The target, the oleate-induced peroxisomal protein POX18 from Candida maltosa, presents a chemically mixed site. An exposed patch of phenylalanine and methionine lies beside accessible backbone, and lysines surround both. A binder has to cover the nonpolar surface while compensating the polar and charged groups that it takes out of water.

Target sequence: SVEVDGFNASPLFKELHEGLADKSKAEEAVKAVNAVIVITLKNKEGKEQSWVLDLKKAGTLAKVDGAAPKGDVQLILKDVDFVKLANNKVNGQKLFMNGKLKVKGNMMKATAIESVFKKLDPRPKL

Starting antibody Fv: VH: QVQLVQSGAEVKKPGASVKVSCKAFGYTNTFDYVHWVRQAPGQGLEWVGWIFTQMGITNYAQKFQGRVTMTRDTSISTAYMELSRLRSDDTAVYYCARFHDGYPGRYIWGQGTMVTVSS VL: DIQMTQSPSSVSASVGDRVTIACRASESIDNDLNWYQQRPGKAPQLLIYAASTLESGVPSRFSGSGSGTDFTLTINSLQPEDFATYYCQQVDDVPTTFGGGTKLEIK

Structure prediction before any mutation:
Amino acid sequence: SVEVDGFNASPLFKELHEGLADKSKAEEAVKAVNAVIVITLKNKEGKEQSWVLDLKKAGTLAKVDGAAPKGDVQLILKDVDFVKLANNKVNGQKLFMNGKLKVKGNMMKATAIESVFKKLDPRPKL
Amino acid sequence: QVQLVQSGAEVKKPGASVKVSCKAFGYTNTFDYVHWVRQAPGQGLEWVGWIFTQMGITNYAQKFQGRVTMTRDTSISTAYMELSRLRSDDTAVYYCARFHDGYPGRYIWGQGTMVTVSS
Amino acid sequence: DIQMTQSPSSVSASVGDRVTIACRASESIDNDLNWYQQRPGKAPQLLIYAASTLESGVPSRFSGSGSGTDFTLTINSLQPEDFATYYCQQVDDVPTTFGGGTKLEIK
Repeated sequence: SVEVDGFNASPLFKELHEGLADKSKAEEAVKAVNAVIVITLKNKEGKEQSWVLDLKKAGTLAKVDGAAPKGDVQLILKDVDFVKLANNKVNGQKLFMNGKLKVKGNMMKATAIESVFKKLDPRPKL
Repeated sequence: QVQLVQSGAEVKKPGASVKVSCKAFGYTNTFDYVHWVRQAPGQGLEWVGWIFTQMGITNYAQKFQGRVTMTRDTSISTAYMELSRLRSDDTAVYYCARFHDGYPGRYIWGQGTMVTVSS
Repeated sequence: DIQMTQSPSSVSASVGDRVTIACRASESIDNDLNWYQQRPGKAPQLLIYAASTLESGVPSRFSGSGSGTDFTLTINSLQPEDFATYYCQQVDDVPTTFGGGTKLEIK
């Protein structure tokens, strides 16, 4: 399972995981992104959790048990800010310029996460 | 234990430049935002800008655009702030700050560097 | 820019008193608020982050509350060492901005 108790992002990760089960969507996302994106979130209780979005080969999303791998890019931010990003309440560039998004690795690949939300998250935006 | 250590006090004349350093110790990850904040004598705190040290990307407060340059040397875990065309109202203590690992916005501060601008 | 309005600008209180300091943001900053203590001649020291989370090593008599636009710092059972100036800081948006400060004087 990709859901983690205490993280507001859990429903989003569930939708992304289910969307990637569609091989056509997974192949399209791999072609568009061509990167391994590691997402590390911290919630209001101070708990940290990572997920690996492999959009370079496998077209999969997995929860990390243990230490997060390096990936092509790692995005580190608060759980609630990730949800805002997914809901188009803020964009990645704004979060970065405000010092709320830590990016390790390939900065050019960091912006691709928003297109992943558009393609794979069917939930209505609020 | 994490610590930011800044360079010593400076006395400058109007029109000169000053460059303040901020060296990080004890961090497991030295690539992060380093913020600069100043405090004039008897006054509150004012953000100058930040540098994201991994890539050297900067964001300056509009008031300081054109006069401030932030740089870094990742090989010695040091960030720099240079302020040019100094005037007397630039007299202040200049602090660097960066977040403690793991939570954005939770800042640890350097000890401060007094910059005095007088004729 | 997000403006931070801090009140009162100064307060005089006795040891053992409960002191409350308020901070208001001009727009919602969720819980992206820090509280600092600054002793004369020293750098600001973080007391509270994320509006209510106590920094390690800070005495439990300090507490923070609020979200959105209205925030408070409370010092229960004021001690002589609590003489200092206190600042709030929003960390939601750049430029990150600070309240004007509250000078706490102990009788």

All structures and binding changes described here are computed, and none is measured in the lab. Binder residues carry H: or L: for the heavy or light chain, target residues have no prefix, and numbering is sequential along each chain. Each candidate is made from, and compared with, the best design so far, called the parent.

## Candidate 1: H:Q54K

H:Q54K, in CDR-H2, is predicted to bind far worse. The parent's glutamine hydrogen-bonds to the backbone of V103 and G105, whereas the lysine variant cannot be placed reliably on the target. Losing those bonds while bringing a positive charge near K104 is a plausible cause.

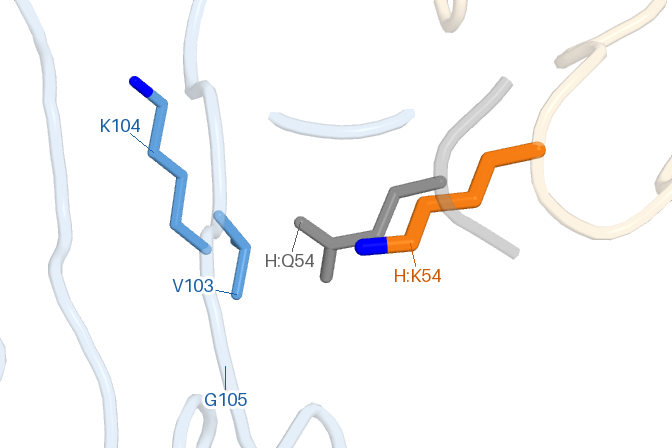
H:Q54K beside V103, K104 and G105, with the old side chain in gray, the new one in orange and target residues in blue. Dashes in these pictures mark polar contacts in a single prediction; some don't hold up in repeat predictions, and the text doesn't count them.

## Candidate 2: H:N59W and L:D32Q

With H:N59W in CDR-H2 and L:D32Q in CDR-L1, predicted affinity falls sharply. H:N59 normally rests against M97 and hydrogen-bonds to its backbone, while L:D32 forms salt bridges with K78 and K100. No dependable complex emerges for this candidate. Either the added bulk or the lost charge could be responsible, and the starting design remains the parent.

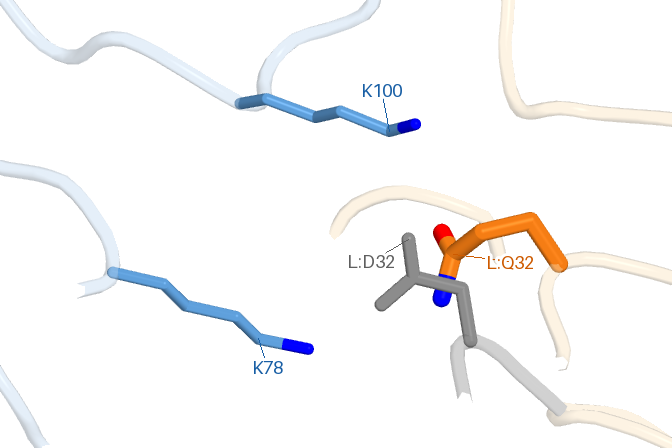
L:D32Q with target residues K78 and K100.

## Candidate 3: H:F52Y

The calculation favors H:F52Y in CDR-H2. Phenylalanine lies against F96 and V103. Tyrosine keeps the F96 contact, reaches K102 and hydrogen-bonds to the V103 backbone, while H:F31 settles against K104. The hydroxyl probably helps by satisfying an exposed backbone group without giving up aromatic packing. This candidate becomes the parent.

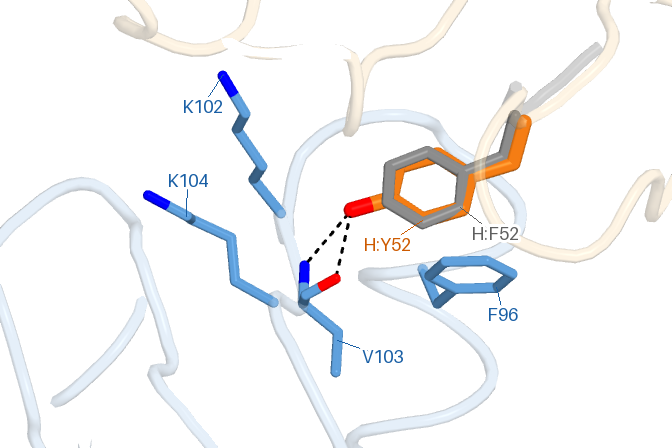
H:F52Y among target residues F96, K102, V103 and K104.

## Candidate 4: L:D92Y

L:D92Y, in CDR-L3, leaves predicted affinity about the same. A salt bridge to K100 gives way to a hydrogen bond from the binder's backbone. Among other shifts, H:D101 gains a salt bridge with K102 and L:D93 loses its own with K94, so the changes may cancel. The parent is kept.

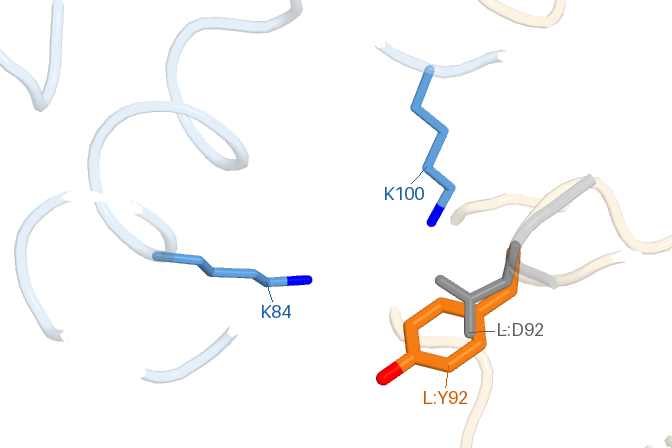
L:D92Y with target residues K84 and K100.

## Candidate 5: H:Y33S

H:Y33S, in CDR-H1, is strongly disfavored by the calculation. The tyrosine nestles among F96, G99, L101 and K102 and hydrogen-bonds to the backbone of F96 and L101. With serine, the binding arrangement is uncertain. Although serine also has a hydroxyl, it is presumably too short to fill the space or reach those partners.

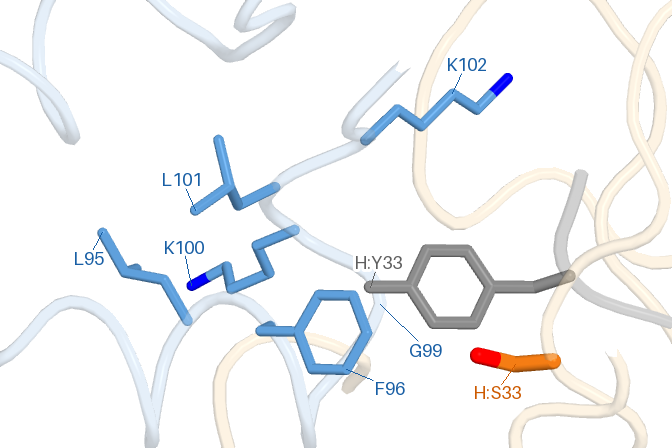
H:Y33S beside target residues including F96, G99, L101 and K102.

## Candidate 6: H:W50L

H:W50L, in CDR-H2, is expected to hurt binding. Tryptophan covers F96 and M97 and hydrogen-bonds to the M97 backbone. Leucine only grazes M97, N98 and G99, and the backbone bond from L:V94 to N98 also disappears. Hydrophobicity alone seems insufficient here, since leucine has neither the broad face of the indole nor its NH donor.

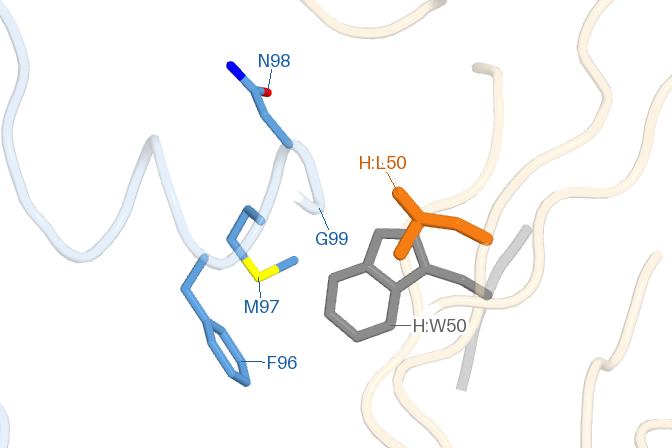
H:W50L with target residues F96, M97, N98 and G99.

## Candidate 7: H:Y33F

The predicted effect of H:Y33F is strongly negative. The ring still meets F96 and G99, but it loses the hydrogen bonds to the F96 and L101 backbone and the packing against L101 and K102. H:Y52 also parts from K102. Together with the serine result, this suggests that the site needs a hydroxyl held at the end of a ring.

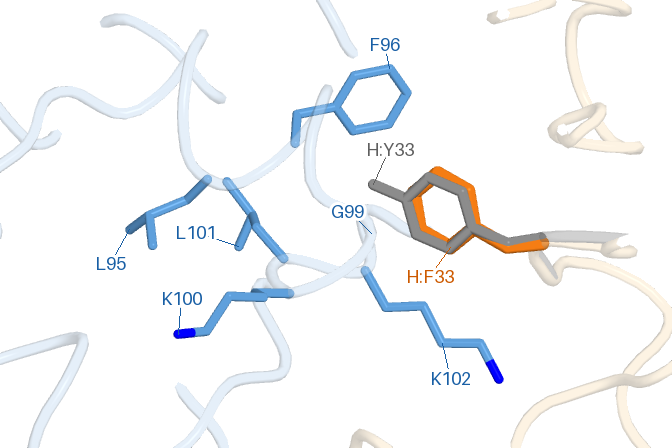
H:Y33F beside target residues including F96, G99, L101 and K102.

## Candidate 8: H:Y33M

H:Y33M is predicted to bind far worse. The modelled complex is too uncertain to show what replaces the tyrosine's contacts around F96 and L101. A flexible, nonpolar methionine supplies neither ring nor hydroxyl, which fits the same interpretation. H:Y33 stays.

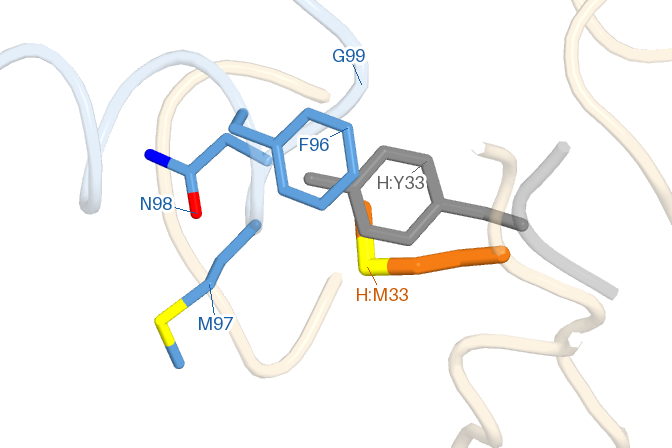
H:Y33M near F96, M97, N98 and G99, with the old binder superimposed on the new pose.

## Candidate 9: L:D92W

Predicted affinity falls with L:D92W. Like tyrosine, tryptophan exchanges the K100 salt bridge for a backbone hydrogen bond, so that exchange is unlikely to be the whole cause. Here the salt bridges from L:D30 to K84 and L:D32 to K100 also break, H:Y103 leaves K78, and H:R106 approaches the like-charged K42. The larger ring may disturb its surroundings more than a new pairing of H:D101 with K102 can repay.

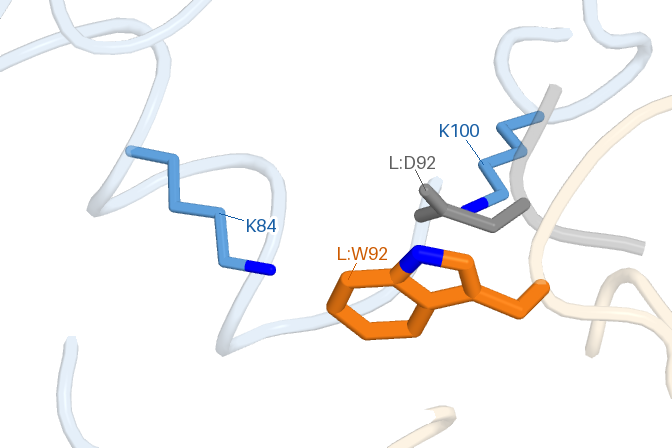
L:D92W with target residues K84 and K100.

## Candidate 10: H:I57V

The calculation is essentially indifferent to H:I57V in CDR-H2. Both side chains sit against F96, so isoleucine's extra carbon appears dispensable. H:F31 gains contact with I76 and K102, while CDR-L3 loses polar links to K94 and N98. The substitution is not carried forward.

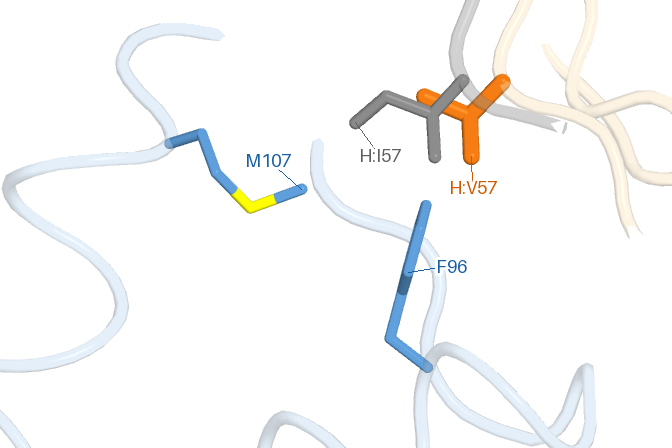
H:I57V with target residues F96 and M107.

## Candidate 11: H:N29S and H:M55F

Together, H:N29S in CDR-H1 and H:M55F in CDR-H2 are expected to help slightly. H:N29 has no consistent target contact, and serine just brushes K104. At H:55, phenylalanine retains methionine's contact with M107 and extends to V103. Wider nonpolar coverage is a reasonable explanation, but neither substitution is tested alone. Both pass into the new parent.

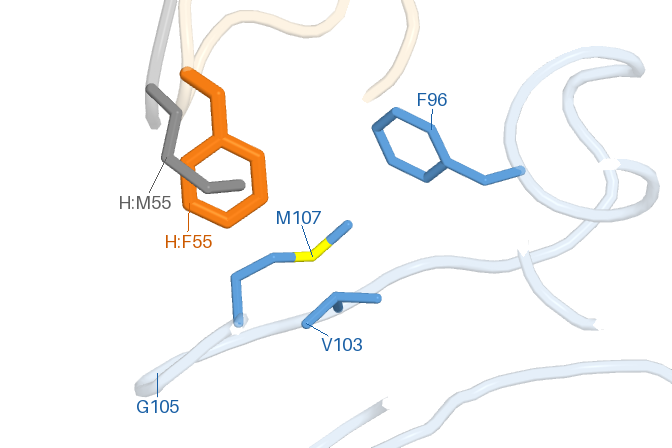
H:M55F among target residues F96, V103, G105 and M107.

## Candidate 12: L:D92Y

On the updated parent, L:D92Y again has a neutral predicted effect. The backbone hydrogen bond to K100 survives and the salt bridge goes, while heavy-chain contacts shift around K42, K102 and K104. The charge at this position appears replaceable, but tyrosine offers no clear advantage, so aspartate stays.

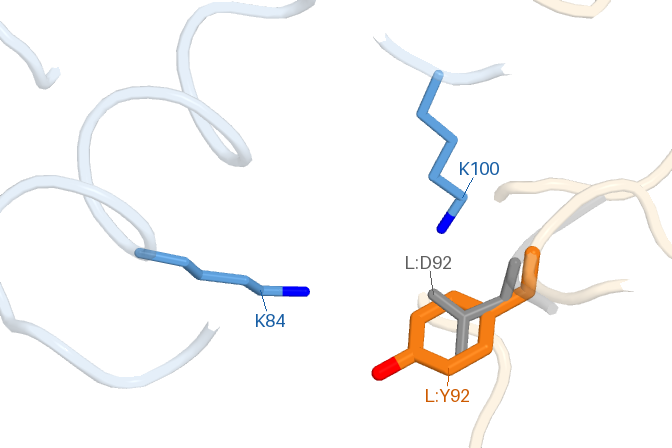
L:D92Y beside target lysines K84 and K100.

## Candidate 13: H:F31A

H:F31A, in CDR-H1, is predicted to bind better. In the parent, the phenylalanine makes only glancing contact with K102, whereas alanine fits against K104. A small side chain may let the loop sit comfortably along this target strand without having to accommodate a ring. This candidate becomes the parent.

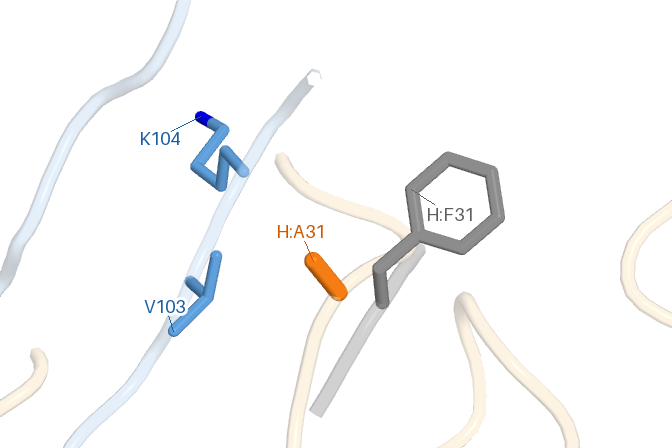
H:F31A with target residues V103 and K104.

## Candidate 14: H:F55A and L:V91Y

The combination of H:F55A in CDR-H2 and L:V91Y in CDR-L3 is disfavored by the calculation. Alanine gives up the packing against V103 and scarcely reaches M107, although H:Y52 now contacts that methionine. At L:91, either side chain only skims K100. Elsewhere, H:Y103 trades K78 for E48. Lost nonpolar coverage could explain the result, but a cost from the added tyrosine cannot be excluded.

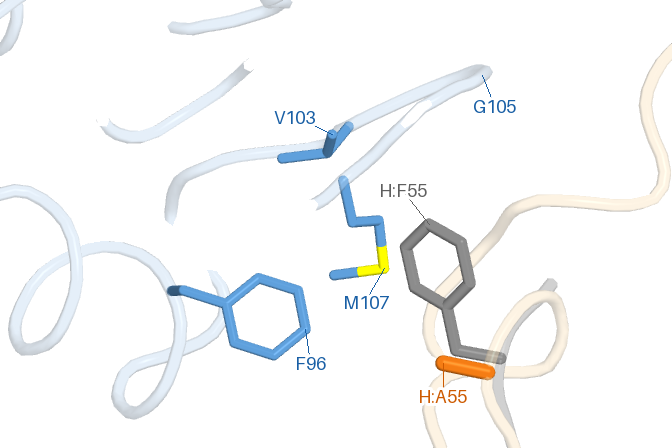
H:F55A among target residues F96, V103, G105 and M107.

## Candidate 15: H:Q54T and H:D101E

Pairing H:Q54T in CDR-H2 with H:D101E in CDR-H3 has a negative predicted effect. Glutamine in this parent lightly touches V103, K104 and G105, and threonine has no lasting contact. H:101 goes from a marginal contact with K42 to a hydrogen bond through its own backbone. Other contacts form nearby, but L:D93 loses its K94 salt bridge and L:V94 its hydrogen bond to N98. These mixed changes identify no single cause, and neither substitution is kept.

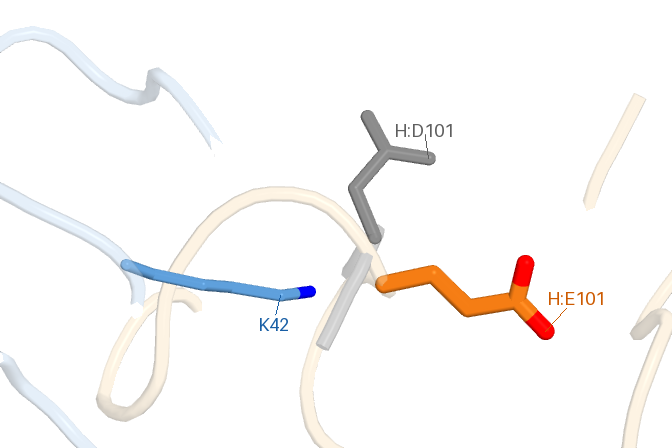
H:D101E beside target residue K42.

## Candidate 16: H:A31W

With H:A31W, predicted affinity falls. Tryptophan keeps alanine's contact with K104 and adds I76 and K102, but across the interface L:V94 loses its backbone bond to N98. The local contacts do not explain the decline. Since alanine is also favored over phenylalanine, bulk here may compromise how the whole Fv sits.

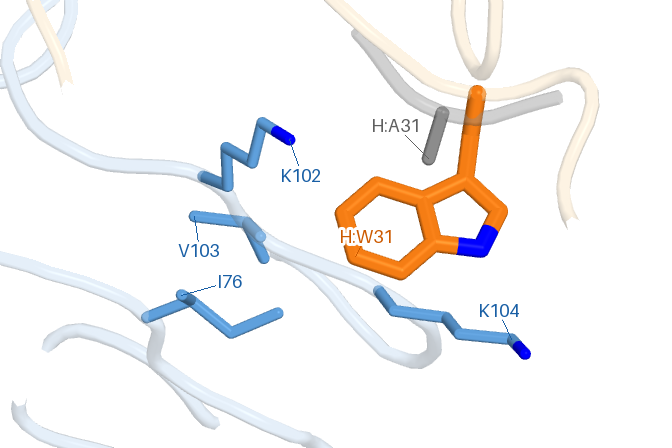
H:A31W among target residues I76, K102, V103 and K104.

## Candidate 17: L:N31D

Predicted affinity rises slightly with L:N31D in CDR-L1. Asparagine lies at the fringe of K78, whereas aspartate forms a salt bridge with K44. H:S29 also gains a hydrogen bond to K104, though L:D93 loses its pairing with K94. Adding negative charge with little change in shape probably suits this lysine-rich edge. The substitution is carried forward.

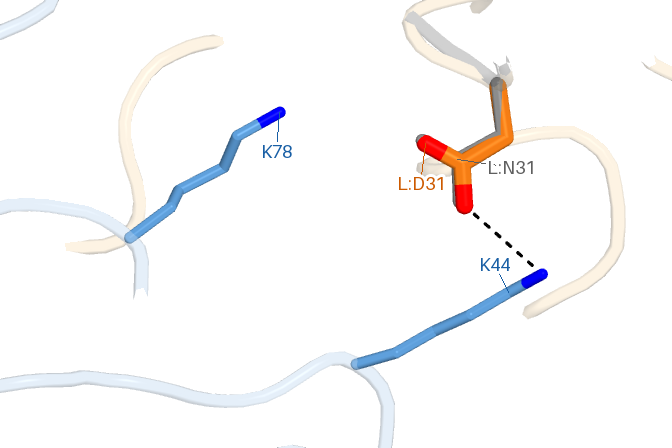
L:N31D with target residues K44 and K78.

## Candidate 18: L:S52D

L:S52D, in CDR-L2, is predicted to bind about as well as the parent. A hydrogen bond to K44 becomes a salt bridge, but H:D32 loses its salt bridge with K102 and H:D101 its backbone bond to K42. Because L:D31 already pairs with K44, another acid may have little to add. Serine is retained.

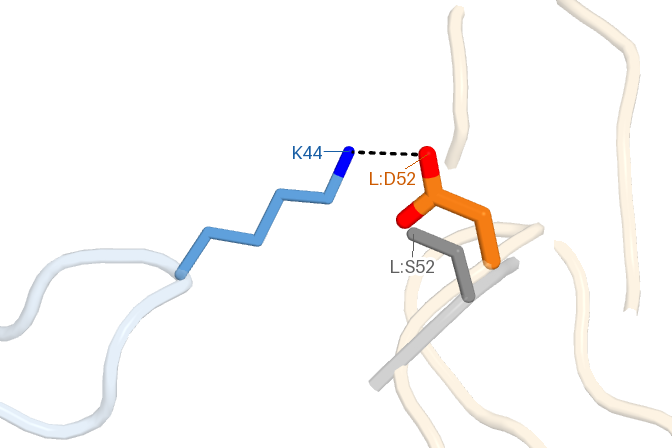
L:S52D beside target residue K44.

## The resulting design

Candidate 17 is the best overall and is predicted to bind far better than the starting design. It carries H:N29S, H:F31A, H:F52Y, H:M55F and L:N31D, and its interface is modelled with confidence.

Final sequence: VH: QVQLVQSGAEVKKPGASVKVSCKAFGYTSTADYVHWVRQAPGQGLEWVGWIYTQFGITNYAQKFQGRVTMTRDTSISTAYMELSRLRSDDTAVYYCARFHDGYPGRYIWGQGTMVTVSS VL: DIQMTQSPSSVSASVGDRVTIACRASESIDDDLNWYQQRPGKAPQLLIYAASTLESGVPSRFSGSGSGTDFTLTINSLQPEDFATYYCQQVDDVPTTFGGGTKLEIK

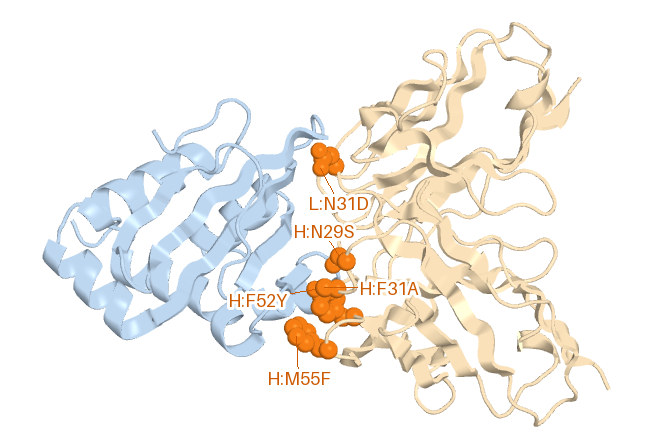
The whole final complex, with the target in pale blue, the binder in pale orange and side chains that differ from the start as orange spheres.

## What the predictions favor

At the center, the predictions favor aromatic residues that cover the F96 patch and also hydrogen-bond to target backbone: H:Y33 to F96 and L101, H:W50 to M97, and H:Y52 to V103. Purely nonpolar alternatives fare worse at each position, and H:Y33 tolerates none of the replacements tried. Beside this core, H:57 accepts isoleucine or valine, and a small alanine is preferred at H:31. Phenylalanine at H:55 and asparagine at H:59 also look suitable, though that evidence comes from paired substitutions.

Around the edge, the favored design meets lysines with aspartates: H:D32 with K102, H:D101 with K42, L:D30 with K84, L:D31 with K44, and L:D32 with K78 and K100. Not every salt bridge raises predicted affinity, since L:D92 can give way to tyrosine and another acid at K44 brings no clear gain. The calculations argue against lysine at H:54, large rings at H:31, tryptophan at L:92 and, above all, stripping the central aromatics of the groups that bond to the target's backbone.